The surface that this 64-residue minibinder covered on its target, a PIN domain-containing protein from Gammaproteobacteria, was formed mostly by the target's C-terminal stretch, together with a neighboring helix and strand. It mixed aliphatic and aromatic side chains with an aspartate and exposed backbone groups.

Target sequence: MPKNLIVDTNLLLLWIIGSIDNGAHIRSSNRLKKFNYKDFQIVNTIIGTYDTLSITPYIATEISNLIDLNGYVKEQVFVRFQILLKDITAVKVIDTDIRADISGENFLNFGLTDNSLITLINDYFILTDDDKLCFILYSVNFDNVLQYKLVKNLSSNM

Starting binder sequence: MTRAEEARERYQNFVDRHAAVLSPEVREMVDEALEVALENDEMMEYFLQGYTPPEVLEIWRERQ

Predicted starting complex, target first:
């Protein structure tokens, strides 16, 4: 059974930045302050066990705007992201419908990107560190949710 | 689908979804939780309500 994974913005950004210089730049990112190299390794391992990694245009847009590194490192992150998106075998881009994705009561509380994930959980596994979003995702399709807090806890207990 | 078949499918889904992070020791705990659910109607109901294998096992042990 094919398993299609979406990684939410923060964890996907962690995955991209952590792949550079053995994760030396994770701690330089203000956005990624709560993560370290072990978190990158967990995310990288999970991605490797899924058949496809998928991205929405909304997540891609957020990644491109949220890189808070400077100079040559920022350049390397953008180059890595370009390579990733050009490789059709590495990442699939989801054809989203922005007019549908602004619908419903969750749009106000979560915004466009997260609201689109509430729909997509029906067809995709979603890895996210947003516990508030996870609460909604569980109510829609419990079996497709990868809540990072639980994932990290499982990786530590043994 | 029987309740037993549903329980096995749900536990298999949990195992498959978390396979990357399940050590052999944690996997044994997950397998124990399935055995408990198959033998105990109350634990089966927790599982069918969406409780994870570690949660089912914790509840069961608390009641022993």
């Amino acid at each position: 059974m094919p398993k299609n994974l979406i990684v939410d913005t923060n964890l996907l950004l962690l995955w991209i930045i952590g792949s550079i210089d053995n994760g030396a730049h994770i701690r330089s990112s203000n956005r990624l302050k709560k993560f370290n190299y072990k978190d990158f390794q967990i995310v990288n391992t999970i991605i490797g066990t899924y058949d496809t990694l998928s991205i929405t245009p909304y997540i891609a847009t957020e990644i491109s705007n949220l890189i808070d590194l400077n100079g040559y490192v920022k350049e390397q992150v953008f180059v890595r992201f370009q390579i990733l998106l050009k490789d059709i075998t590495a990442v699939k881009v989801i054809d989203t419908d922005i007019r549908a994705d602004i619908s419903g009561e969750n749009f106000l509380n979560f915004g466009l990107t997260d609201n689109s994930l509430i729909t997509l959980i029906n067809d995709y596994f979603i890895l996210t560190d947003d516990d508030k979003l996870c609460f909604i995702l569980y109510s829609v399709n419990f079996d497709n949710v990868l809540q990072y807090k639980l994932v990290k806890n499982l990786s530590s207990n043994m | 689908m029987t309740r037993a078949e549903e329980a096995r499918e749900r536990y298999q889904n949990f195992v498959d979804r978390h396979a990357a992070v399940l050590s052999p020791e944690v996997r044994e705990m997950v397998d124990e939780a399935l055995e408990v659910a198959l033998e105990n109607d109350e634990m089966m109901e927790y599982f069918l309500q969406g409780y994870t294998p570690p949660e089912v096992l914790e509840i069961w042990r608390e009641r022993q």

At the start, the binder's first helix set N13 against target D143, laid F14 and H18 on target L154, and placed R17 among target F125, D143, N144 and L146. In the following loop, binder A20 met target I46, and binder V21 met target V151, L154 and S155. Binder S23 and V26 rested on target M158.

All structures and effects on binding described here were computed, from a model's assessment of the predicted interface, and none was measured. Each round mutated the best design so far, the incumbent, and was judged against it.

Round 1 changed R to E at position 17, and the variant was predicted to bind worse. Besides its packing, the arginine had hydrogen-bonded to the backbone of target D143 and V145. The glutamate variant could not be placed reliably. A shorter, negative side chain cannot donate those bonds and was probably repelled by the target's aspartate.

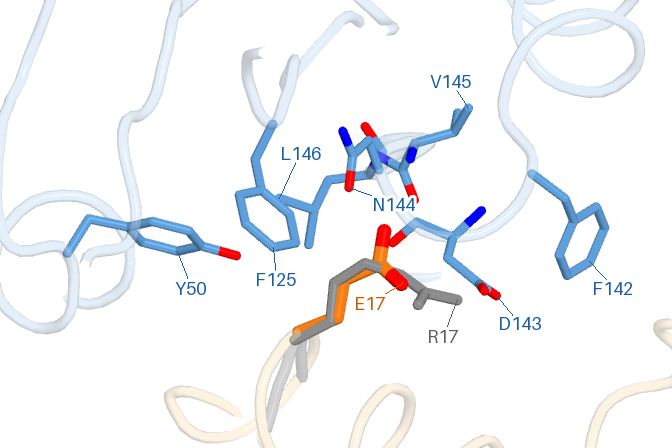
R to E at position 17, overlaid on the earlier pose near target F125, D143 and V145, with the old side chain gray, the new one orange and target residues blue. The close-ups each come from a single predicted structure, whose polar contacts are dashed; a bond that most other predictions lack is treated as absent in the text.

Round 2 combined H to V at position 18 with V to F at position 26, and it ranked lower. The original residues, in the first and second helices, had touched target L154 and M158 respectively. The variant's pose was uncertain, so either lost reach at 18 or added bulk at 26 could have been responsible.

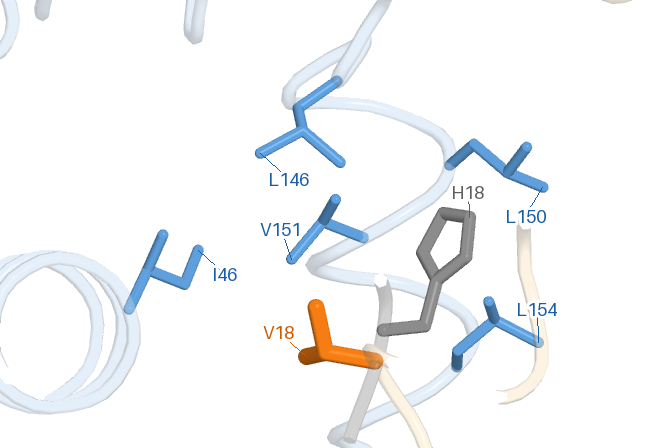
H to V at position 18, near target L150, V151 and L154.

In round 3, F to M at position 14 was predicted to be deleterious. The phenylalanine had lain against target L154, and no dependable arrangement emerged with methionine. Both are hydrophobic, which suggested that the shape and rigidity of the ring mattered too.

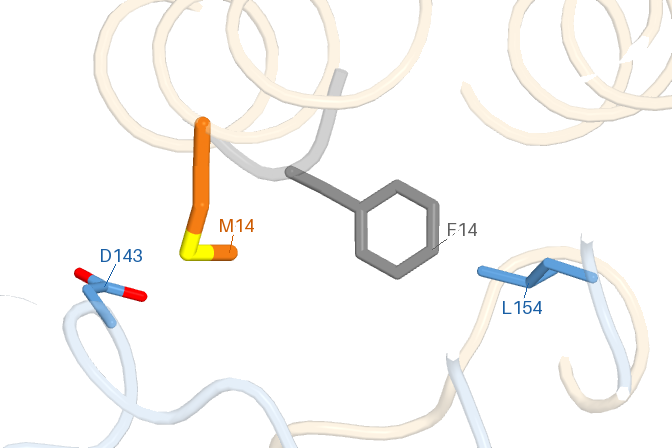
F to M at position 14, overlaid on the earlier pose beside target D143 and L154.

Round 4 paired N to H at position 13 with S to E at position 23, giving a variant predicted to bind worse. The asparagine had sat against target D143 and the serine against target M158, but their replacements could not be located with confidence. Larger side chains may have fitted poorly at either site. The starting design remained the incumbent.

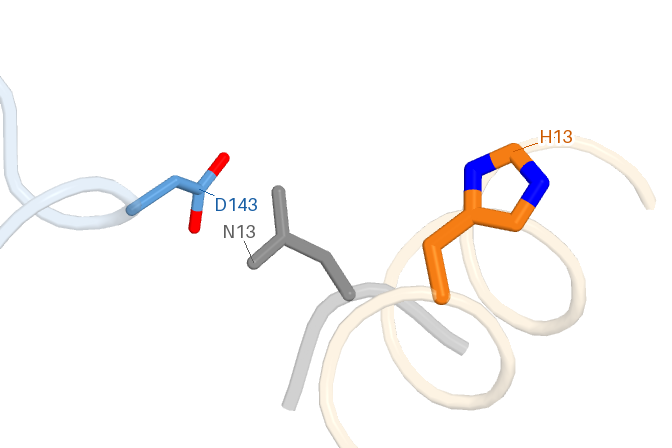
N to H at position 13, overlaid on the earlier pose next to target D143.

Y to K at position 51, in round 5, ranked higher and was carried forward. Neither residue at this binder loop position kept a steady contact with the target, although elsewhere binder L22 gained packing against target L154. The effect may have been indirect, as contacts at the mutated site did not explain it.

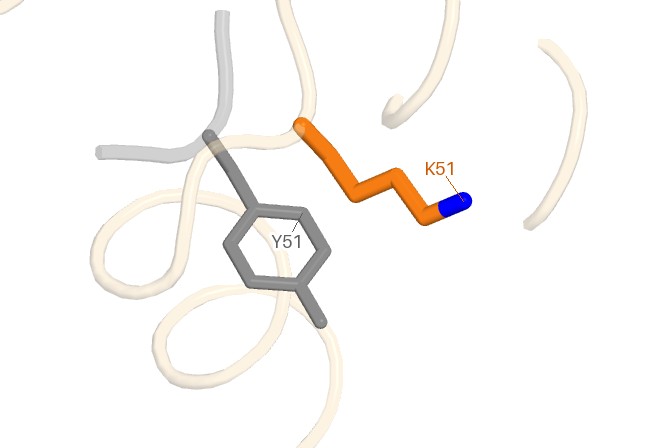
Y to K at position 51, with no target residue close enough to be drawn.

Round 6 introduced F to Y at position 14 and A to P at position 20, and it ranked far lower. In the incumbent, the phenylalanine lay on target L150 and L154 and the alanine on target T49. The variant had no convincing fit. A hydroxyl is costly to bury among leucines, and proline restricts a loop's backbone, so both were plausible causes.

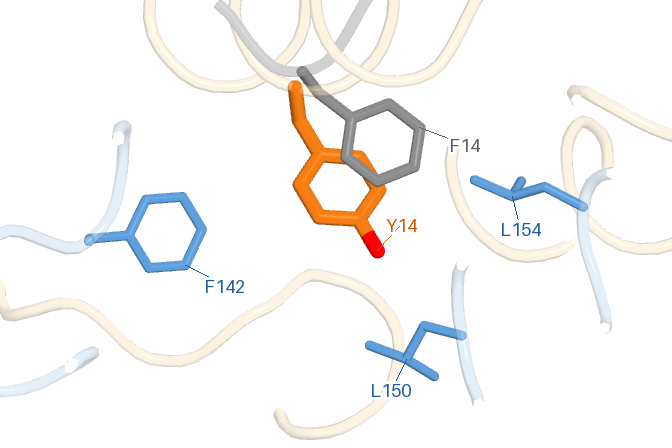
F to Y at position 14, among target F142, L150 and L154.

With R to W at position 17 and T to W at position 52, the design in round 7 was predicted to bind far worse. The arginine had formed a salt bridge with target D143 alongside its bonds to the target backbone, while the loop threonine had touched target L150. Neither tryptophan could be placed securely. Lost charge and excess bulk may both have contributed.

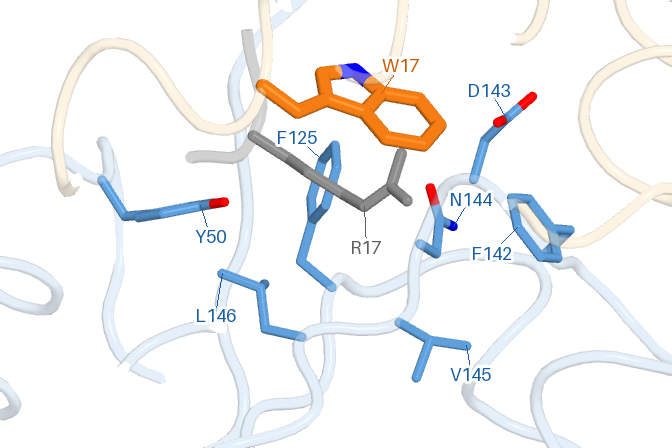
R to W at position 17, overlaid on the earlier pose near target F125, D143 and L146.

Round 8 changed L to I at position 22, which was predicted to be deleterious. Leucine in this loop had packed against target L154, whereas isoleucine only grazed it. Moving the branch point closer to the backbone apparently cost useful contact in this incumbent.

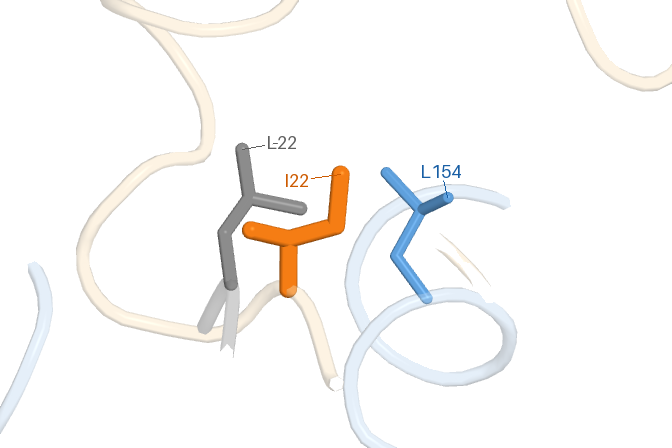
L to I at position 22, beside target L154.

In round 9, R to L at position 10 ranked far lower. This first-helix arginine had rested on target F142, and with leucine the binder's placement became unclear. Arginine can lay its long chain and flat, charged tip against an aromatic ring, an arrangement that leucine probably could not reproduce.

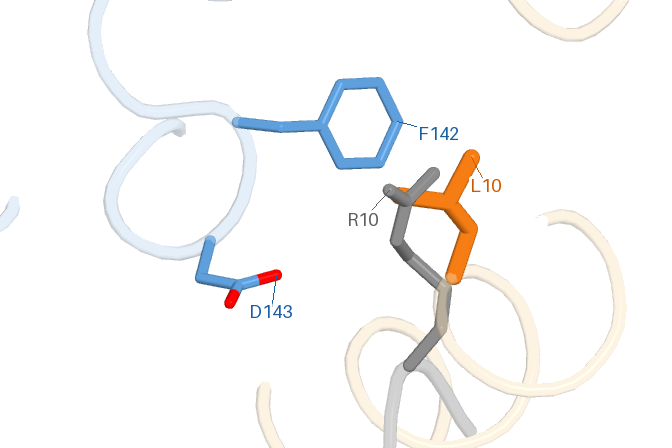
R to L at position 10, near target F142 and D143.

Round 10 brought F to W at position 14 and V to H at position 26, a pair predicted to be strongly deleterious. The phenylalanine had covered target L150 and L154, while the valine had only brushed L154. No trustworthy pose resulted. The larger indole may have crowded the leucines, but its effect could not be separated from the histidine's.

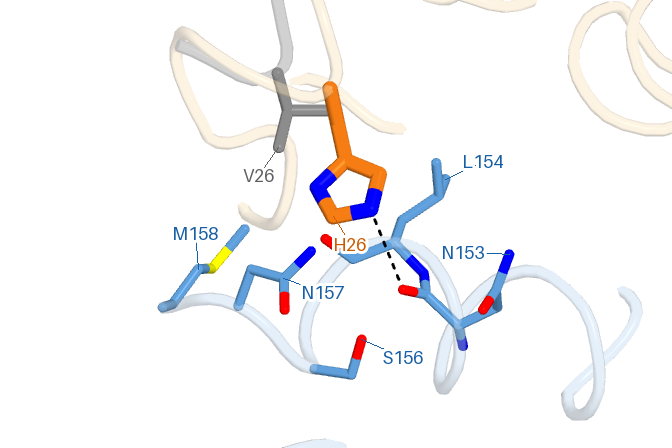
V to H at position 26, near target L154, S156 and M158.

V to S at position 26 came in round 11, and the variant was predicted to bind better. Where valine had made a glancing contact, serine packed against target L154 and hydrogen-bonded to its backbone. Binder S23 also gained a backbone-to-backbone bond with that leucine, and binder V21 gained contact with target I46. A small hydroxyl side chain seemed well suited to the exposed backbone near the end of the target's helix. This variant became the incumbent.

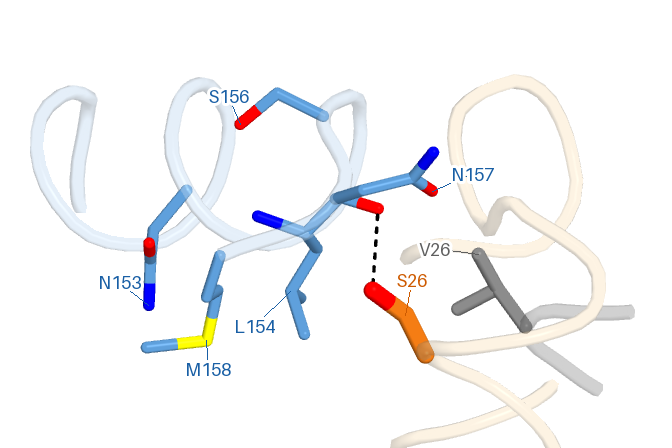
V to S at position 26, near target N153, L154 and S156.

Round 12 combined V to Y at position 21 with E to H at position 25. It ranked higher, and both were carried forward. The tyrosine kept valine's contacts with target I46 and V151 and added L154. In the second helix, histidine lay against target N157 and M158, where glutamate had scarcely reached N157. Either gain may have outweighed the packing lost between binder R10 and target F142 and between binder R17 and target N144.

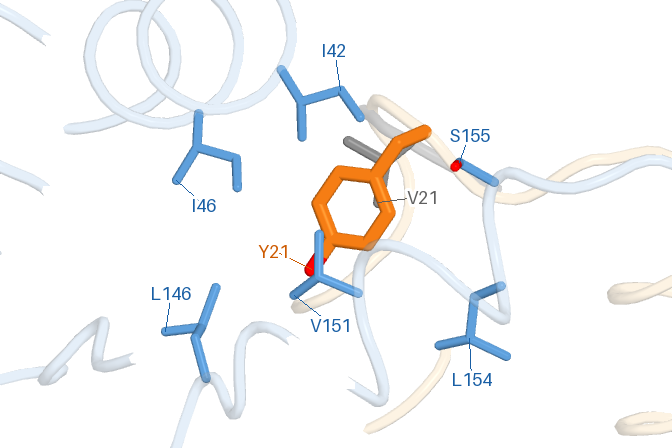
V to Y at position 21, among target I46, V151 and L154.

Round 13, with H to F at position 18 and A to S at position 20, ranked far lower. The histidine had leaned on target L154, and the alanine had lightly touched target T45 and T49. The variant's position on the target was unresolved. Histidine's size or polarity may have mattered, though the serine could also have been at fault.

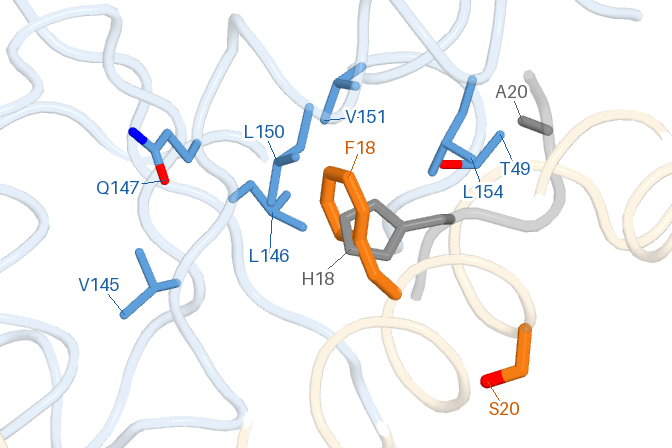
H to F at position 18 and A to S at position 20, near target T49, V151 and L154.

In round 14, S to W at position 23 was predicted to be strongly deleterious. The serine had hydrogen-bonded to the backbone of target L154 and S156 and packed against N157. With tryptophan, no reliable pose was found. Its bulk probably prevented the close approach of the two chains that those bonds required.

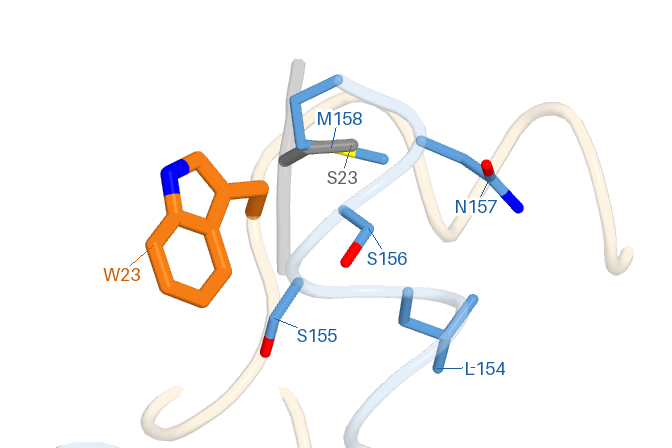
S to W at position 23, beside target L154, S156 and N157.

Round 15 made two mutations, N to R at position 13 and R to Y at position 17, and the result was predicted to bind far worse. The asparagine had only skimmed target D143, but binder R17 had supplied the salt bridge to it and the bonds to target backbone. The new pose was doubtful. An arginine one helical turn away apparently could not stand in for the original.

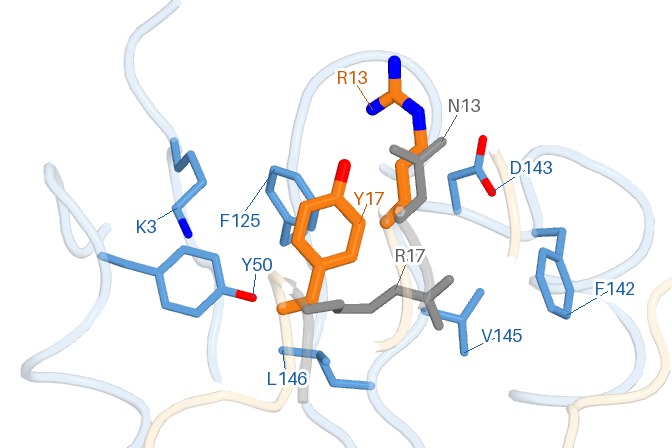
N to R at position 13 and R to Y at position 17, near target F125, D143 and V145.

Round 16 joined Y to V at position 21 with L to I at position 22, and the pair was predicted to be beneficial. The restored valine touched only target I46, while isoleucine maintained the packing on target L154. Binder R10 regained target F142, and binder R17 lost its salt bridge. Since isoleucine alone had ranked lower in round 8, its effect may have depended on its surroundings, which now included binder H25 and S26, or the gain may have come from the valine. Both entered the incumbent.

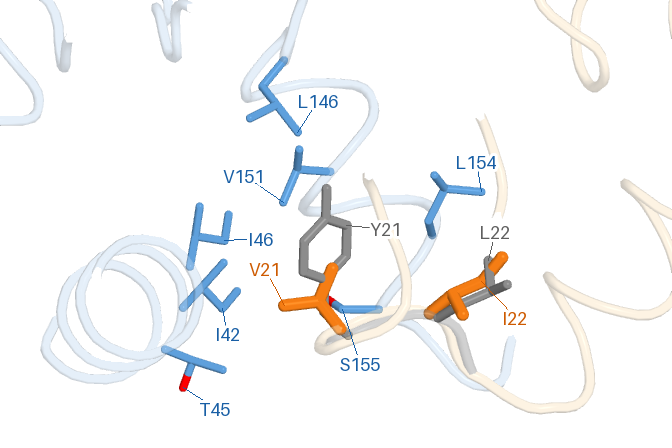
Y to V at position 21 and L to I at position 22, near target I46, V151 and L154.

T to I at position 52, in round 17, ranked far lower. Threonine had fitted against target Y138, F142 and L150, whereas isoleucine retained only F142. Although more hydrophobic, the larger side chain apparently sat less well in this patch.

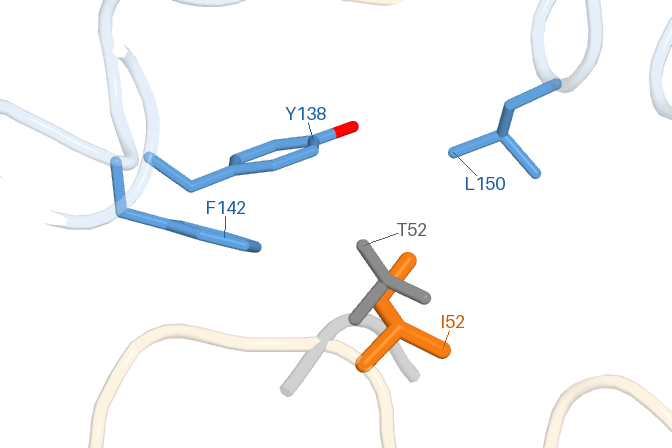
T to I at position 52, facing target Y138, F142 and L150.

Round 18 changed H to M at position 18 and S to F at position 26, and the design was predicted to bind far worse. The histidine had contacted target V151 and L154, and the serine had bonded to the backbone of L154. The variant could not be positioned with any certainty. Phenylalanine's side chain cannot make that bond, a likely cost, although the methionine may have added to it.

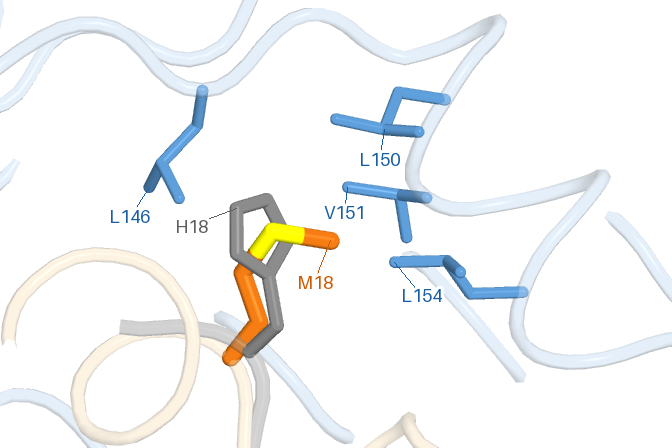
H to M at position 18, near target L146, V151 and L154.

In round 19, F to I at position 14 was predicted to be strongly deleterious. The ring's packing on target L150 and L154 gave way to a faint contact with target F142. The binder shifted, and its T52 lost contact with that same phenylalanine. As with methionine, an aliphatic side chain seemed unable to replace the flat ring.

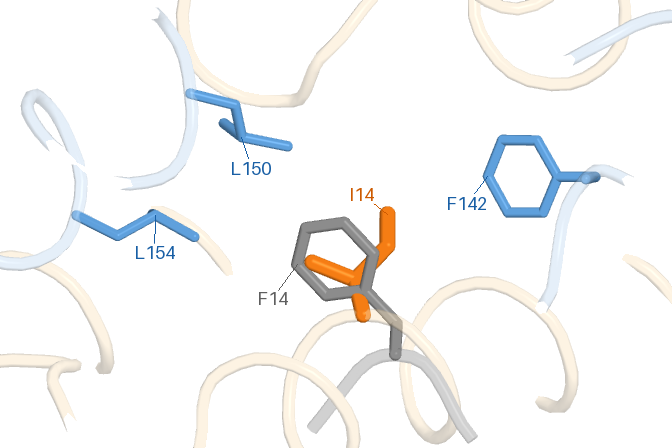
F to I at position 14, among target F142, L150 and L154.

The best design overall was the incumbent from round 16, which ranked far higher than the start and had a confidently predicted interface. It carried L to I at position 22, E to H at position 25, V to S at position 26 and Y to K at position 51.

Final binder sequence: MTRAEEARERYQNFVDRHAAVISPHSREMVDEALEVALENDEMMEYFLQGKTPPEVLEIWRERQ

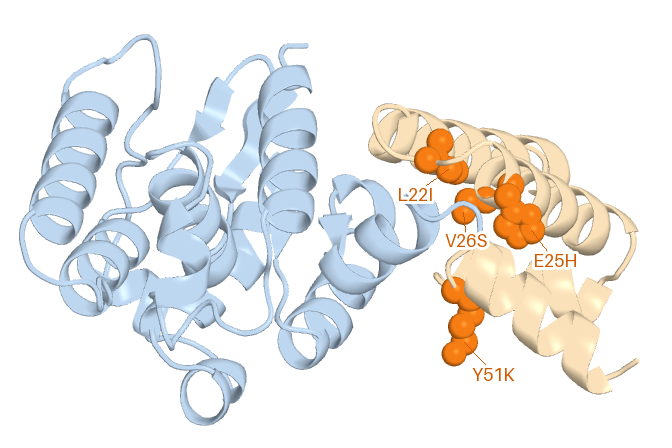
The whole final complex, with the target pale blue, the binder pale orange and side chains that differ from the start as orange spheres.

Taken together, the predictions favored a binder that surrounded target L154 and hydrogen-bonded to the target's exposed backbone. On the binder's first helix, they favored phenylalanine at 14 against target L150 and L154, arginine at 17 to bond with the backbone of target D143 and V145, and arginine at 10 against target F142. Asparagine at 13 and histidine at 18 also stayed, although they were only ever replaced alongside other mutations.

Further along the binder, the predictions favored small hydroxyl residues: serines at 23 and 26 for the backbone around target L154, and threonine at 52 for target Y138, F142 and L150. Lysine was preferred to tyrosine at 51 without any steady contact. Hydrophobic residues at 21 and 22 covered target I46 and L154, and histidine at 25 reached target M158, though these exact choices rested on paired mutations. The changes to avoid, by these predictions, were replacing the ring at 14, removing either arginine, and adding bulk at 23, 52 and probably 26.